# Recognizing an exposed strand on an acyl-CoA thioesterase

An exposed β-strand poses two chemical problems at once. Its backbone offers hydrogen bonds that demand precise geometry, while its side chains mix charged groups with nonpolar surface. The target here, an acyl-CoA thioesterase from Myxococcota, presents such a strand beside a helix and a loop, and the binder is a 94-residue miniprotein.

Target sequence: MPARFSMPITPTAADIDELGHVSNLVYLRWVLEVAMAHSRSVGWDHAEYRARGGVFVVRRHEIDYLQPVVEGESIIASTWVDTWRGASCIRKTEIARGEQIVTRAATTWAFMAFASGRPIRIPDDILACFTSS

Starting binder: GYYRQISEISDFDYDNEKAEIKFKKVEIDENGNEIGKELEKRVTFKLSEEEPYKLLFSILFLLLDFGKALSISDEELQKYIKESIKEIKEFLNN

Predicted complex (target, then binder):
């Protein structure tokens, strides 16, 4: 079963565009932040991946914008690694205000050899950290 | 309404220098089904010769404003991406 990780977020004035809502770019930043926080929580930060010779990079973002979010709201980003295929995985993220899902995302990550920039298989010990909870 | 934005590295030349990014926006219903007109744009650019340019390209994905990418000319988008790469390099070095 995929391990689920959650992180609270409170948007600030800096996150708001001229339309009075959180800008779309800020949502993308939150998707990255919760993914990195999840990875750190299971023992895999950027330095640990690099010591293994690799780095995860984003190849695709798919984001469904369902409800706007404004400054000061209490929202929760929740994330998990949904599927794996060799050098890539799909991470899903939900951003919720209470019971209401305001954003859904699917992000495709590829594991790349840091030196060459070519895809390499995600090691099984890394995958295990995201599949047991 | 509800809408979906997609950004994707749709072609990548490991030997050198080119990547293609696809941007897409489409109206969806509450269940996530695509129901409206699809807007799409594809942009090809040369990658930076600086190390590690492939990582910087991926981080650019995270910082690119999808609405802006769909609303400006291809030339303006190329300039925007180059400036964004400079900001990403500074972020990574701090």
């Amino acid at each position: 079963m995929p391990a689920r990780f959650s992180m609270p977020i409170t948007p600030t004035a800096a996150d708001i565009d001229e339309l009075g809502h959180v800008s779309n770019l800020v949502y993308l930043r939150w998707v990255l932040e919760v993914a990195m926080a999840h990875s750190r929580s299971v023992g895999w930060d950027h330095a640990e991946y690099r010591a293994r010779g690799g780095v995860f990079v984003v190849r695709r973002h798919e984001i469904d914008y369902l409800q706007p979010v404004v400054e000061g709201e209490s929202i929760i980003a929740s994330t998990w690694v949904d599927t794996w295929r060799g050098a890539s995985c799909i991470r899903k993220t939900e951003i919720a205000r209470g019971e209401q899902i305001v954003t859904r995302a699917a992000t495709t990550w590829a594991f790349m050899a840091f030196a060459s920039g070519r895809p390499i298989r995600i090691p099984d010990d890394i995958l295990a950290c995201f599949t047991s909870s | 309404g509800y809408y979906r934005q997609i950004s994707e590295i749709s072609d990548f030349d490991y030997d050198n220098e080119k990547a293609e990014i696809k941007f897409k926006k489409v109206e969806i219903d509450e269940n996530g089904n695509e129901i409206g007109k699809e807007l799409e744009k594809r942009v090809t650019f040369k990658l930076s010769e600086e190390e590690p340019y492939k990582l910087l390209f991926s981080i650019l994905f995270l910082l690119l404003d999808f609405g802006k990418a769909l609303s400006i000319s291809d030339e303006e988008l190329q300039k925007y991406i180059k400036e964004s790469i400079k900001e990403i390099k500074e972020f990574l070095n701090n």

All structures and effects on binding described here are computed predictions, with no laboratory measurement behind them.

At the start, the binder's first strand pairs with the target's: binder Tyr3, Gln5, Ser7 and Ile9 form backbone hydrogen bonds with target Tyr65, Ile63, His61 and Arg59, respectively. Binder Arg4 forms salt bridges with target Glu62 and Asp64, as binder Glu8 does with target Arg60. Each trial modifies the best design so far and is compared with it.

## Trial 1: Tyr2Ser/Phe61Leu

Once Tyr2Ser/Phe61Leu is introduced, the binder is predicted to bind about as before. On the first strand, Ser2 keeps tyrosine's contact with target Leu66 and adds a hydrogen bond to its backbone. In the first helix, Leu61 meets target Leu28 and Leu32, whereas phenylalanine lies against target Val58. The pose shifts, bringing binder Phe57 onto target Val58 and Trp109, so one nonpolar arrangement may simply replace another. Neither substitution is kept.

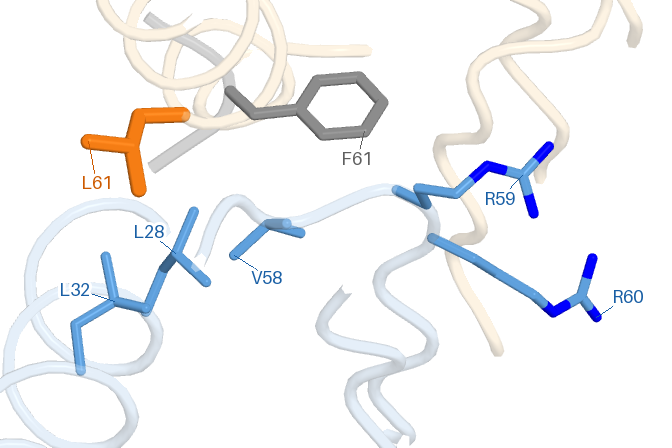
Phe61Leu near target Leu28, Leu32 and Val58, with the old side chain gray, the new one orange and target residues blue. These views use one predicted model apiece and draw its polar contacts as dashes; only those that persist from model to model count as bonds in the text.

## Trial 2: Ile6His/Lys54Ser

With Ile6His/Lys54Ser in place, the binder is predicted to underperform the best design so far. Strand position 6 trades packing against target Glu62 for packing and a hydrogen bond with target Arg60. In the helix, Ser54 reaches target Val57, where lysine has no steady partner. Binder Arg4 loses its salt bridge to target Glu62, a possible cost, though the cause remains uncertain. The pair is dropped.

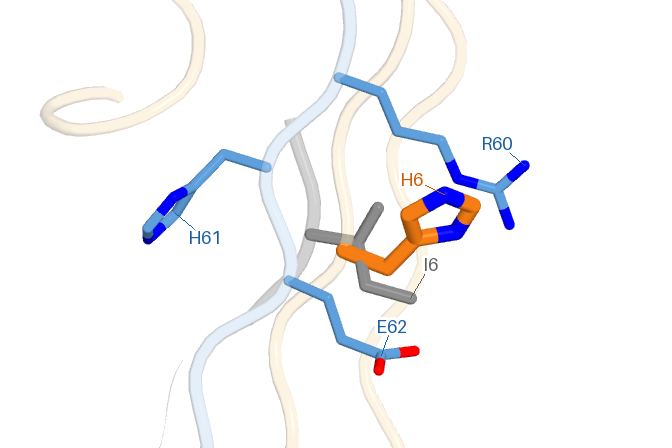
Ile6His beside target Arg60, His61 and Glu62.

## Trial 3: Ile6Thr/Leu62Tyr

Ile6Thr/Leu62Tyr makes little difference to predicted binding. Thr6, β-branched like isoleucine and similarly suited to a strand, rests against target Arg60 instead of Glu62. Binder loop residue Leu62 touches target Leu32, Val58 and His61, but tyrosine finds no lasting contact. That packing appears dispensable in this design, and the starting sequence stands.

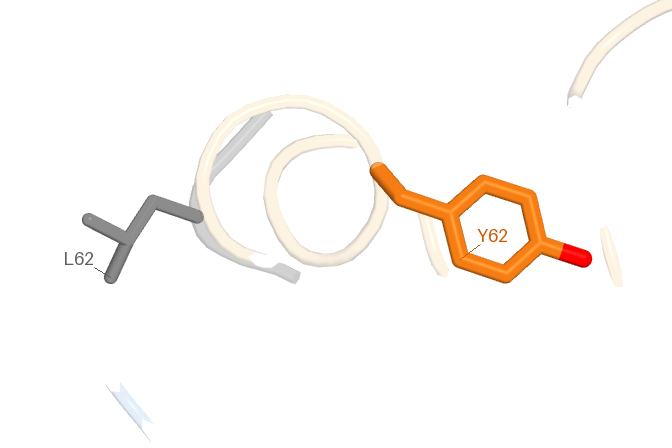
Leu62Tyr, with the old binder laid onto the new pose and no target residue close enough to draw.

## Trial 4: Tyr14Asn/Asp15Glu

In the calculation, Tyr14Asn/Asp15Glu neither helps nor hurts binding. Binder Tyr14 reaches from a loop to target Gly117 and Arg118, while the smaller asparagine only grazes Arg118. Neither acid at position 15 engages the target steadily. The loop seems to contribute little in this arrangement, and the pair is not retained.

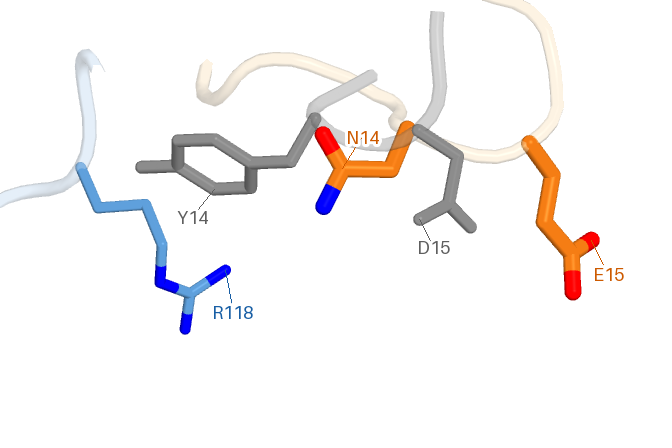
Tyr14Asn/Asp15Glu near target Arg118, with the old binder laid onto the new pose.

## Trial 5: Tyr3Ile/Tyr14Asp

In a word, the predicted effect of Tyr3Ile/Tyr14Asp is neutral. Ile3 preserves the backbone hydrogen bond with target Tyr65 but gives up tyrosine's packing there and its hydrogen bond to target Asn24. Asp14 loses the contacts with target Gly117 and Arg118. The contacts do not explain why these losses cost so little. The starting design stays.

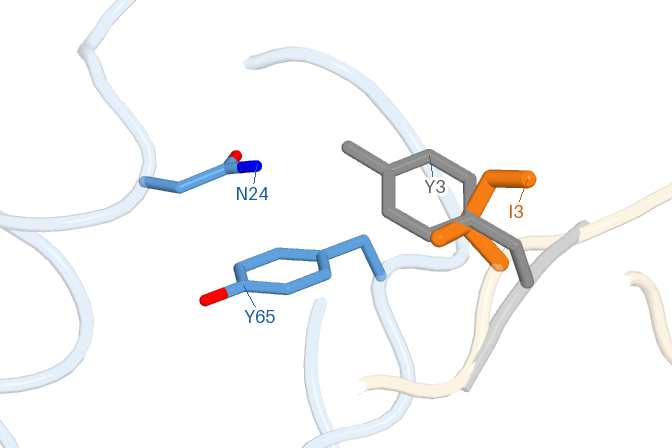
Tyr3Ile beside target Asn24 and Tyr65.

## Trial 6: Glu8Lys/Tyr14Phe

Carrying Glu8Lys/Tyr14Phe, the binder is expected to bind worse than the best design so far. Lys8 still lies against target Arg60, but a salt bridge has become a meeting of like charges. Phe14 merely brushes target Gly117. Since position 14 has tolerated more drastic substitutions, the charge reversal is the likelier cause. Both are discarded.

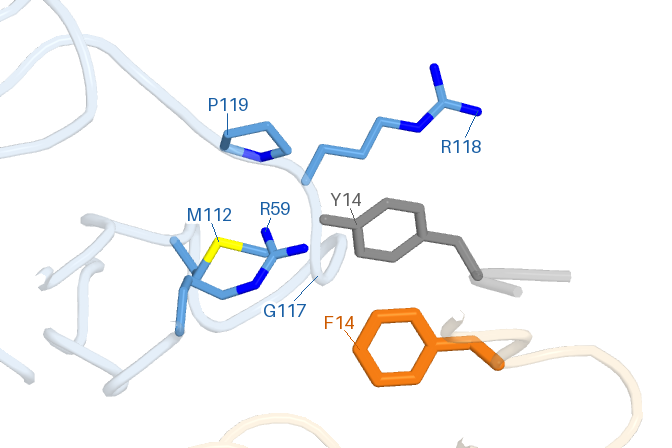
Tyr14Phe near target Met112, Gly117 and Arg118.

## Trial 7: Ser7Tyr/Glu90Asp

Once Ser7Tyr/Glu90Asp is made, modelled binding stays much as before. Tyr7 retains serine's backbone hydrogen bond with target His61 and adds packing against target Leu28 and His61. Position 90, in the binder's third helix, has no steady contact either way. Binder Arg4 loses its packing and salt bridge with target Glu62, so gain and loss may cancel. Neither substitution goes forward.

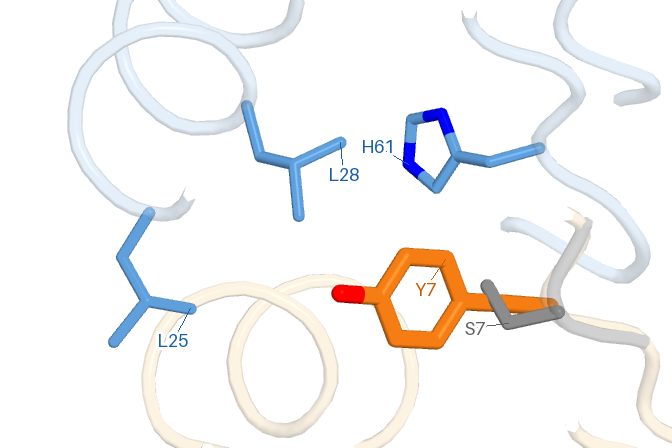
Ser7Tyr among target Leu25, Leu28 and His61.

## Trial 8: Leu55Glu/Phe57Ser

With Leu55Glu/Phe57Ser in place, the binder outperforms the best design so far in predicted binding. Both positions lie in the first helix. Leu55 only skims target Val57, and Glu55 has no steady partner. Phe57 also lacks one, but Ser57 fits against target Val57 and hydrogen-bonds to the backbone of target Val58.

A small hydroxyl-bearing side chain plausibly lets the helix approach and satisfy a backbone group that a phenyl ring cannot, although the two substitutions are not tested apart. Both are carried forward.

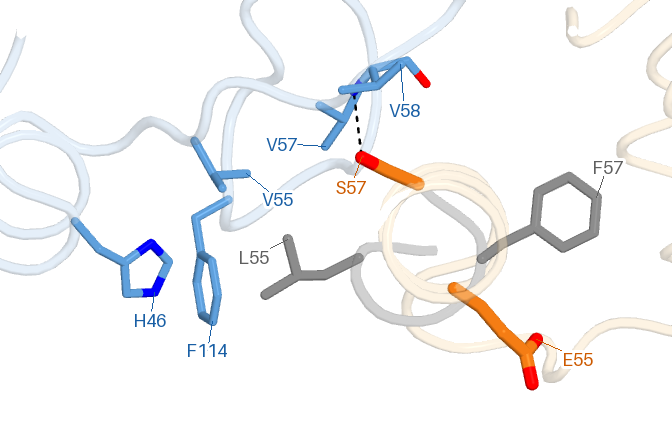
Leu55Glu/Phe57Ser near target Val55, Val57 and Val58.

## Trial 9: Tyr3Leu/Arg4Met

Tyr3Leu/Arg4Met makes predicted binding far worse. Beforehand, binder Tyr3 pairs with the backbone of target Tyr65, and binder Arg4 bridges target Glu62 and Asp64. The variant cannot be placed reliably on the target, so its contacts are unknown. Methionine cannot form salt bridges, and position 3 has accepted isoleucine in the starting design, which tentatively points to the loss of arginine. The pair is rejected.

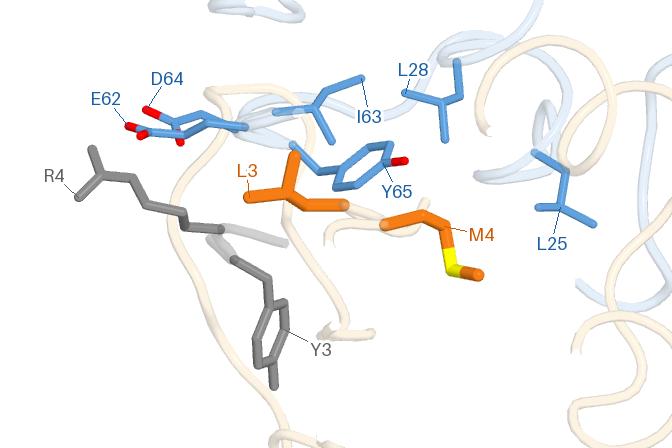
Tyr3Leu/Arg4Met laid onto the earlier design's pose, near target Glu62, Asp64 and Tyr65.

## Trial 10: Tyr3Phe/Ile9Trp

In the calculation, Tyr3Phe/Ile9Trp helps binding greatly. Phe3 keeps the backbone hydrogen bond with target Tyr65 and packs against that residue, which Tyr3 no longer does in the best design so far. Trp9 preserves isoleucine's backbone pairing and packing with target Arg59, adding a hydrogen bond from its own backbone to Arg59 and another to the backbone of target Val58.

Tryptophan offers both a broad face and a ring NH, which may suit a spot where arginine adjoins exposed backbone. Farther along, binder Phe12 now meets target Met112, and binder Tyr14 lies against target Ala115 and hydrogen-bonds to its backbone. The credit belongs to the pair, and both are carried forward.

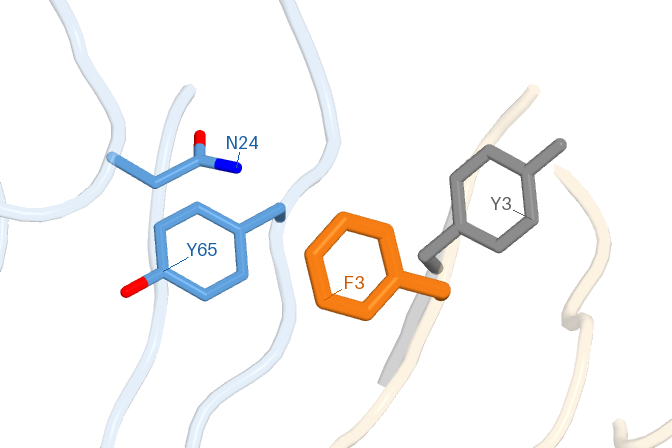
Tyr3Phe beside target Asn24 and Tyr65.

## Trial 11: Gln5Glu/Ser58Gly

Put briefly, the prediction for Gln5Glu/Ser58Gly is far worse. Glu5 keeps glutamine's backbone pairing with target Ile63 and gains packing and a hydrogen bond with target Tyr65. Gly58 forms a backbone hydrogen bond with target Val58, where serine now has no steady contact. However, binder Trp9 loses its extra bond to target Arg59, binder Phe12 leaves target Met112, and binder Tyr14 loses its bond to target Ala115. Glycine may loosen the helix, and the distant losses seem to outweigh the local gains. Neither is kept.

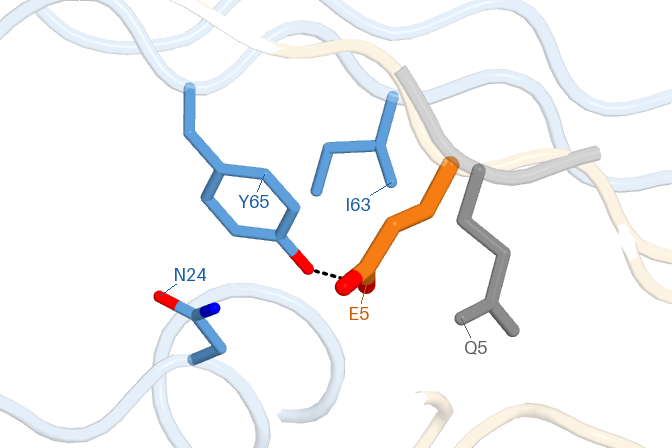
Gln5Glu near target Asn24, Ile63 and Tyr65.

## Trial 12: Ser7Tyr/Ile59Glu

Carrying Ser7Tyr/Ile59Glu, the binder is predicted to bind far worse than the best design so far. Tyr7 keeps the backbone pairing and adds packing against target Val58 and His61, while helix position 59 has no steady target contact before or after. The pose shifts, and binder Trp9, Phe12 and Tyr14 suffer the same losses as in trial 11. Either the bulkier strand residue or a charge that disturbs the binder's own packing could be responsible. The pair is dropped.

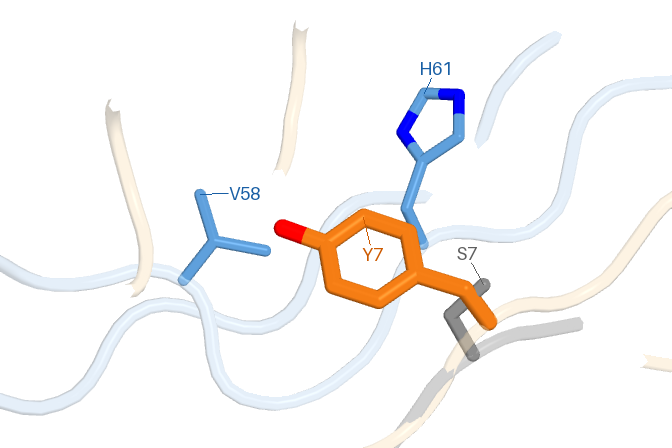
Ser7Tyr beside target Val58 and His61.

## Trial 13: Gln5Glu/Lys54Asp

Once Gln5Glu/Lys54Asp is introduced, the binder is expected to hold the target far more loosely. Glu5 again adds contacts with target Tyr65, and Asp54 grazes target His46 and Val55, where lysine has no steady partner. Binder Tyr14 leaves target Ala115, and binder Tyr53 leaves target Val57. Gln5Glu has now accompanied two large declines, perhaps because it adds negative charge near the target strand's acids, but it is never tested alone. Both are discarded.

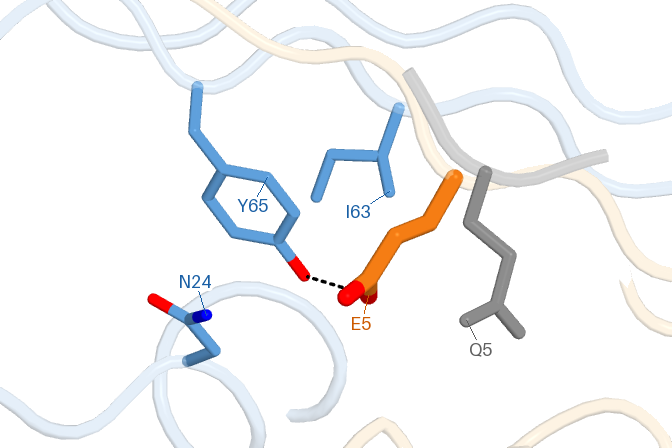
Gln5Glu with target Asn24, Ile63 and Tyr65.

## Trial 14: Ser7Tyr/Ser58Gly

With Ser7Tyr/Ser58Gly in place, predicted binding falls far short of the best design so far. Tyr7 adds packing against target Leu28 and His61, and Gly58, like serine, has no steady contact. The losses at binder Trp9, Phe12 and Tyr14 recur. Tyr7 is tolerated in trial 7, so either glycine is the main liability or tyrosine fits the present interface less well. The pair is not retained.

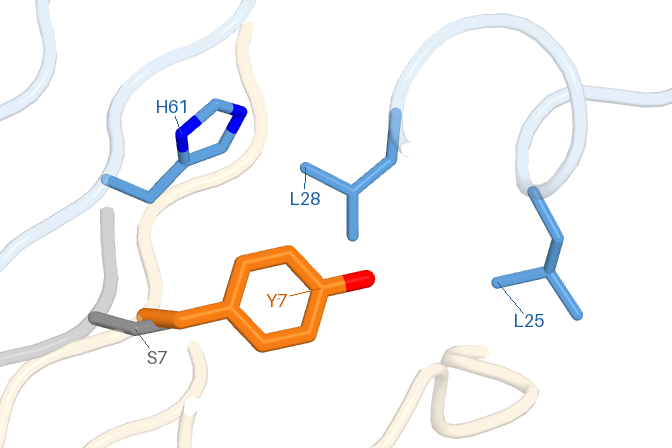
Ser7Tyr near target Leu25, Leu28 and His61.

## Trial 15: Phe3Ile/Leu60Lys

Phe3Ile/Leu60Lys makes the modelled binding far worse. Ile3 keeps the backbone bond with target Tyr65 but loses the ring's packing. In the helix, Leu60 lies against target Val58 and Arg59, whereas lysine turns to target Val57 and hydrogen-bonds to target His46, possibly avoiding the arginine's like charge. The pose shifts, and binder Asp11 gains a salt bridge with target Arg59. Binder Trp9 loses its bond to target Val58, however, and binder Phe12 and Tyr14 again lose contacts. Neither substitution is kept.

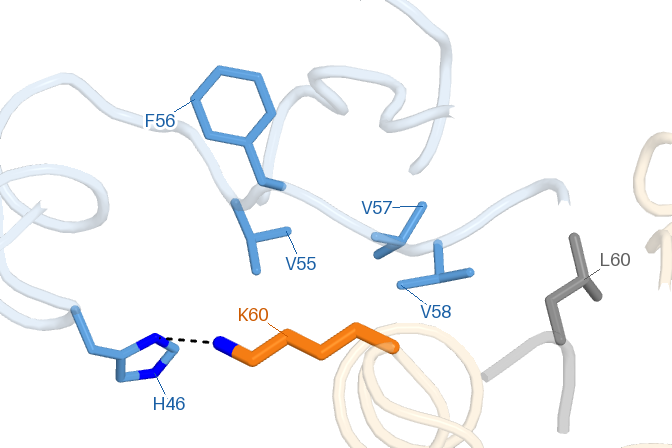
Leu60Lys near target His46, Val57 and Val58, with the old binder laid onto the new pose.

## Trial 16: Ser7Lys/Trp9Ile

In the calculation, Ser7Lys/Trp9Ile hurts binding severely. Lys7, like serine, makes only the backbone bond with target His61. Ile9 pairs with target Arg59 but lacks tryptophan's packing and additional hydrogen bonds. The pose shifts, separating binder Phe12 and Tyr14 from target Met112 and Ala115. This supports a role for tryptophan, although the lysine may share the blame. The pair is rejected.

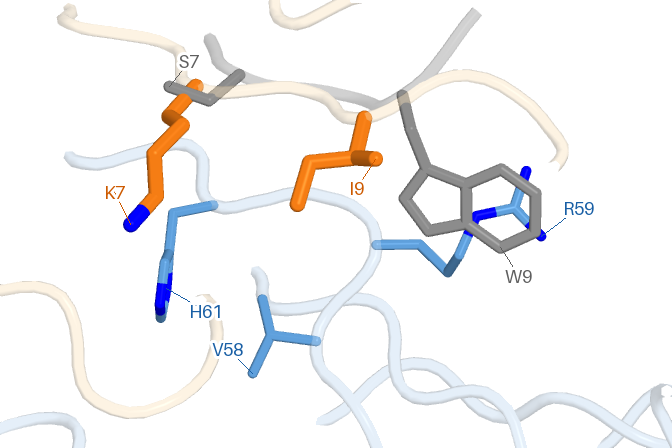
Ser7Lys/Trp9Ile beside target Val58, Arg59 and His61.

## Trial 17: Ser57Gln/Leu60Ile

In short, predicted binding with Ser57Gln/Leu60Ile is far worse. Gln57 touches target Val57 but gives up serine's packing and hydrogen bond at target Val58. Ile60 keeps leucine's contact with target Val58 and loses that with Arg59. Binder Phe12 and Tyr14 again leave target Met112 and Ala115. The substitutions preserve polar and nonpolar character, which suggests that length and branching matter on this helix face. Neither goes forward.

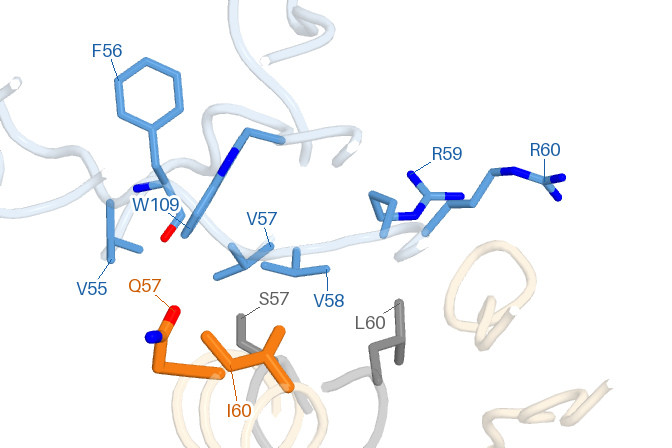
Ser57Gln/Leu60Ile near target Val57, Val58 and Arg59.

## The resulting design

The best design overall comes from trial 10 and carries Tyr3Phe/Ile9Trp/Leu55Glu/Phe57Ser. It is predicted to bind far better than the starting design, and its interface is modelled with confidence.

Final binder: GYFRQISEWSDFDYDNEKAEIKFKKVEIDENGNEIGKELEKRVTFKLSEEEPYKELSSILFLLLDFGKALSISDEELQKYIKESIKEIKEFLNN

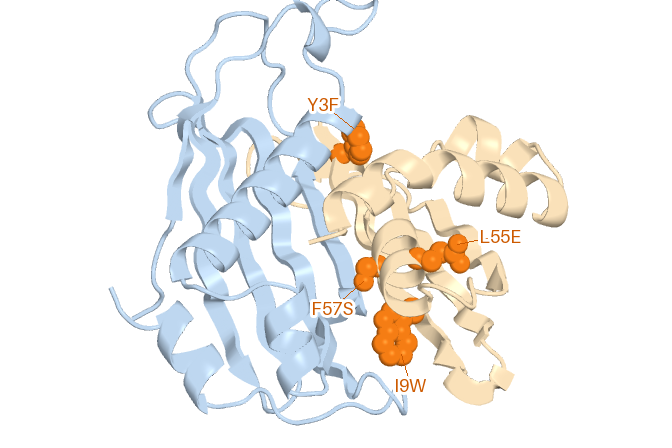
The final complex, with the target pale blue, the binder pale orange and the side chains that differ from the start as orange spheres.

## What this target wants from a binder

The predictions favor a strand that pairs with target Arg59 through Tyr65 and complements its charges, with binder Arg4 facing target Glu62 and Asp64 and binder Glu8 facing target Arg60. They also favor aromatic residues at both ends of the pairing, with binder Phe3 against target Tyr65 and binder Trp9 at target Val58 and Arg59. Beyond these, binder Phe12 and Tyr14 reach target Met112 and Ala115. Every variant of the final design loses the hydrogen bond from Tyr14 to Ala115, though this may be a symptom of poorer fit rather than its cause.

On the first helix, the favored arrangement is a small hydrogen-bonding serine at position 57 and a leucine at 60, both against target Val58. In the final model, binder Tyr53 also covers target Val55, Val57 and Phe114, while binder Phe61 occupies a largely nonpolar patch that includes target Leu28, Leu32 and Trp109. The third helix adds packing through Ile88 and Phe91 and a salt bridge from Glu87 to target Arg29, none of them tested by substitution.

Because the substitutions come in pairs, the cautions are inferences. The predictions argue against removing the charge at binder position 4, reversing it at 8, or shrinking Trp9. They also disfavor variants with acids at 5, 54 or 59, glycine at 58, a longer side chain at 57, or lysine or isoleucine at 60, and none favors enlarging Ser7. On this surface, a new local contact is a poor guide to predicted binding unless the rest of the interface stays seated.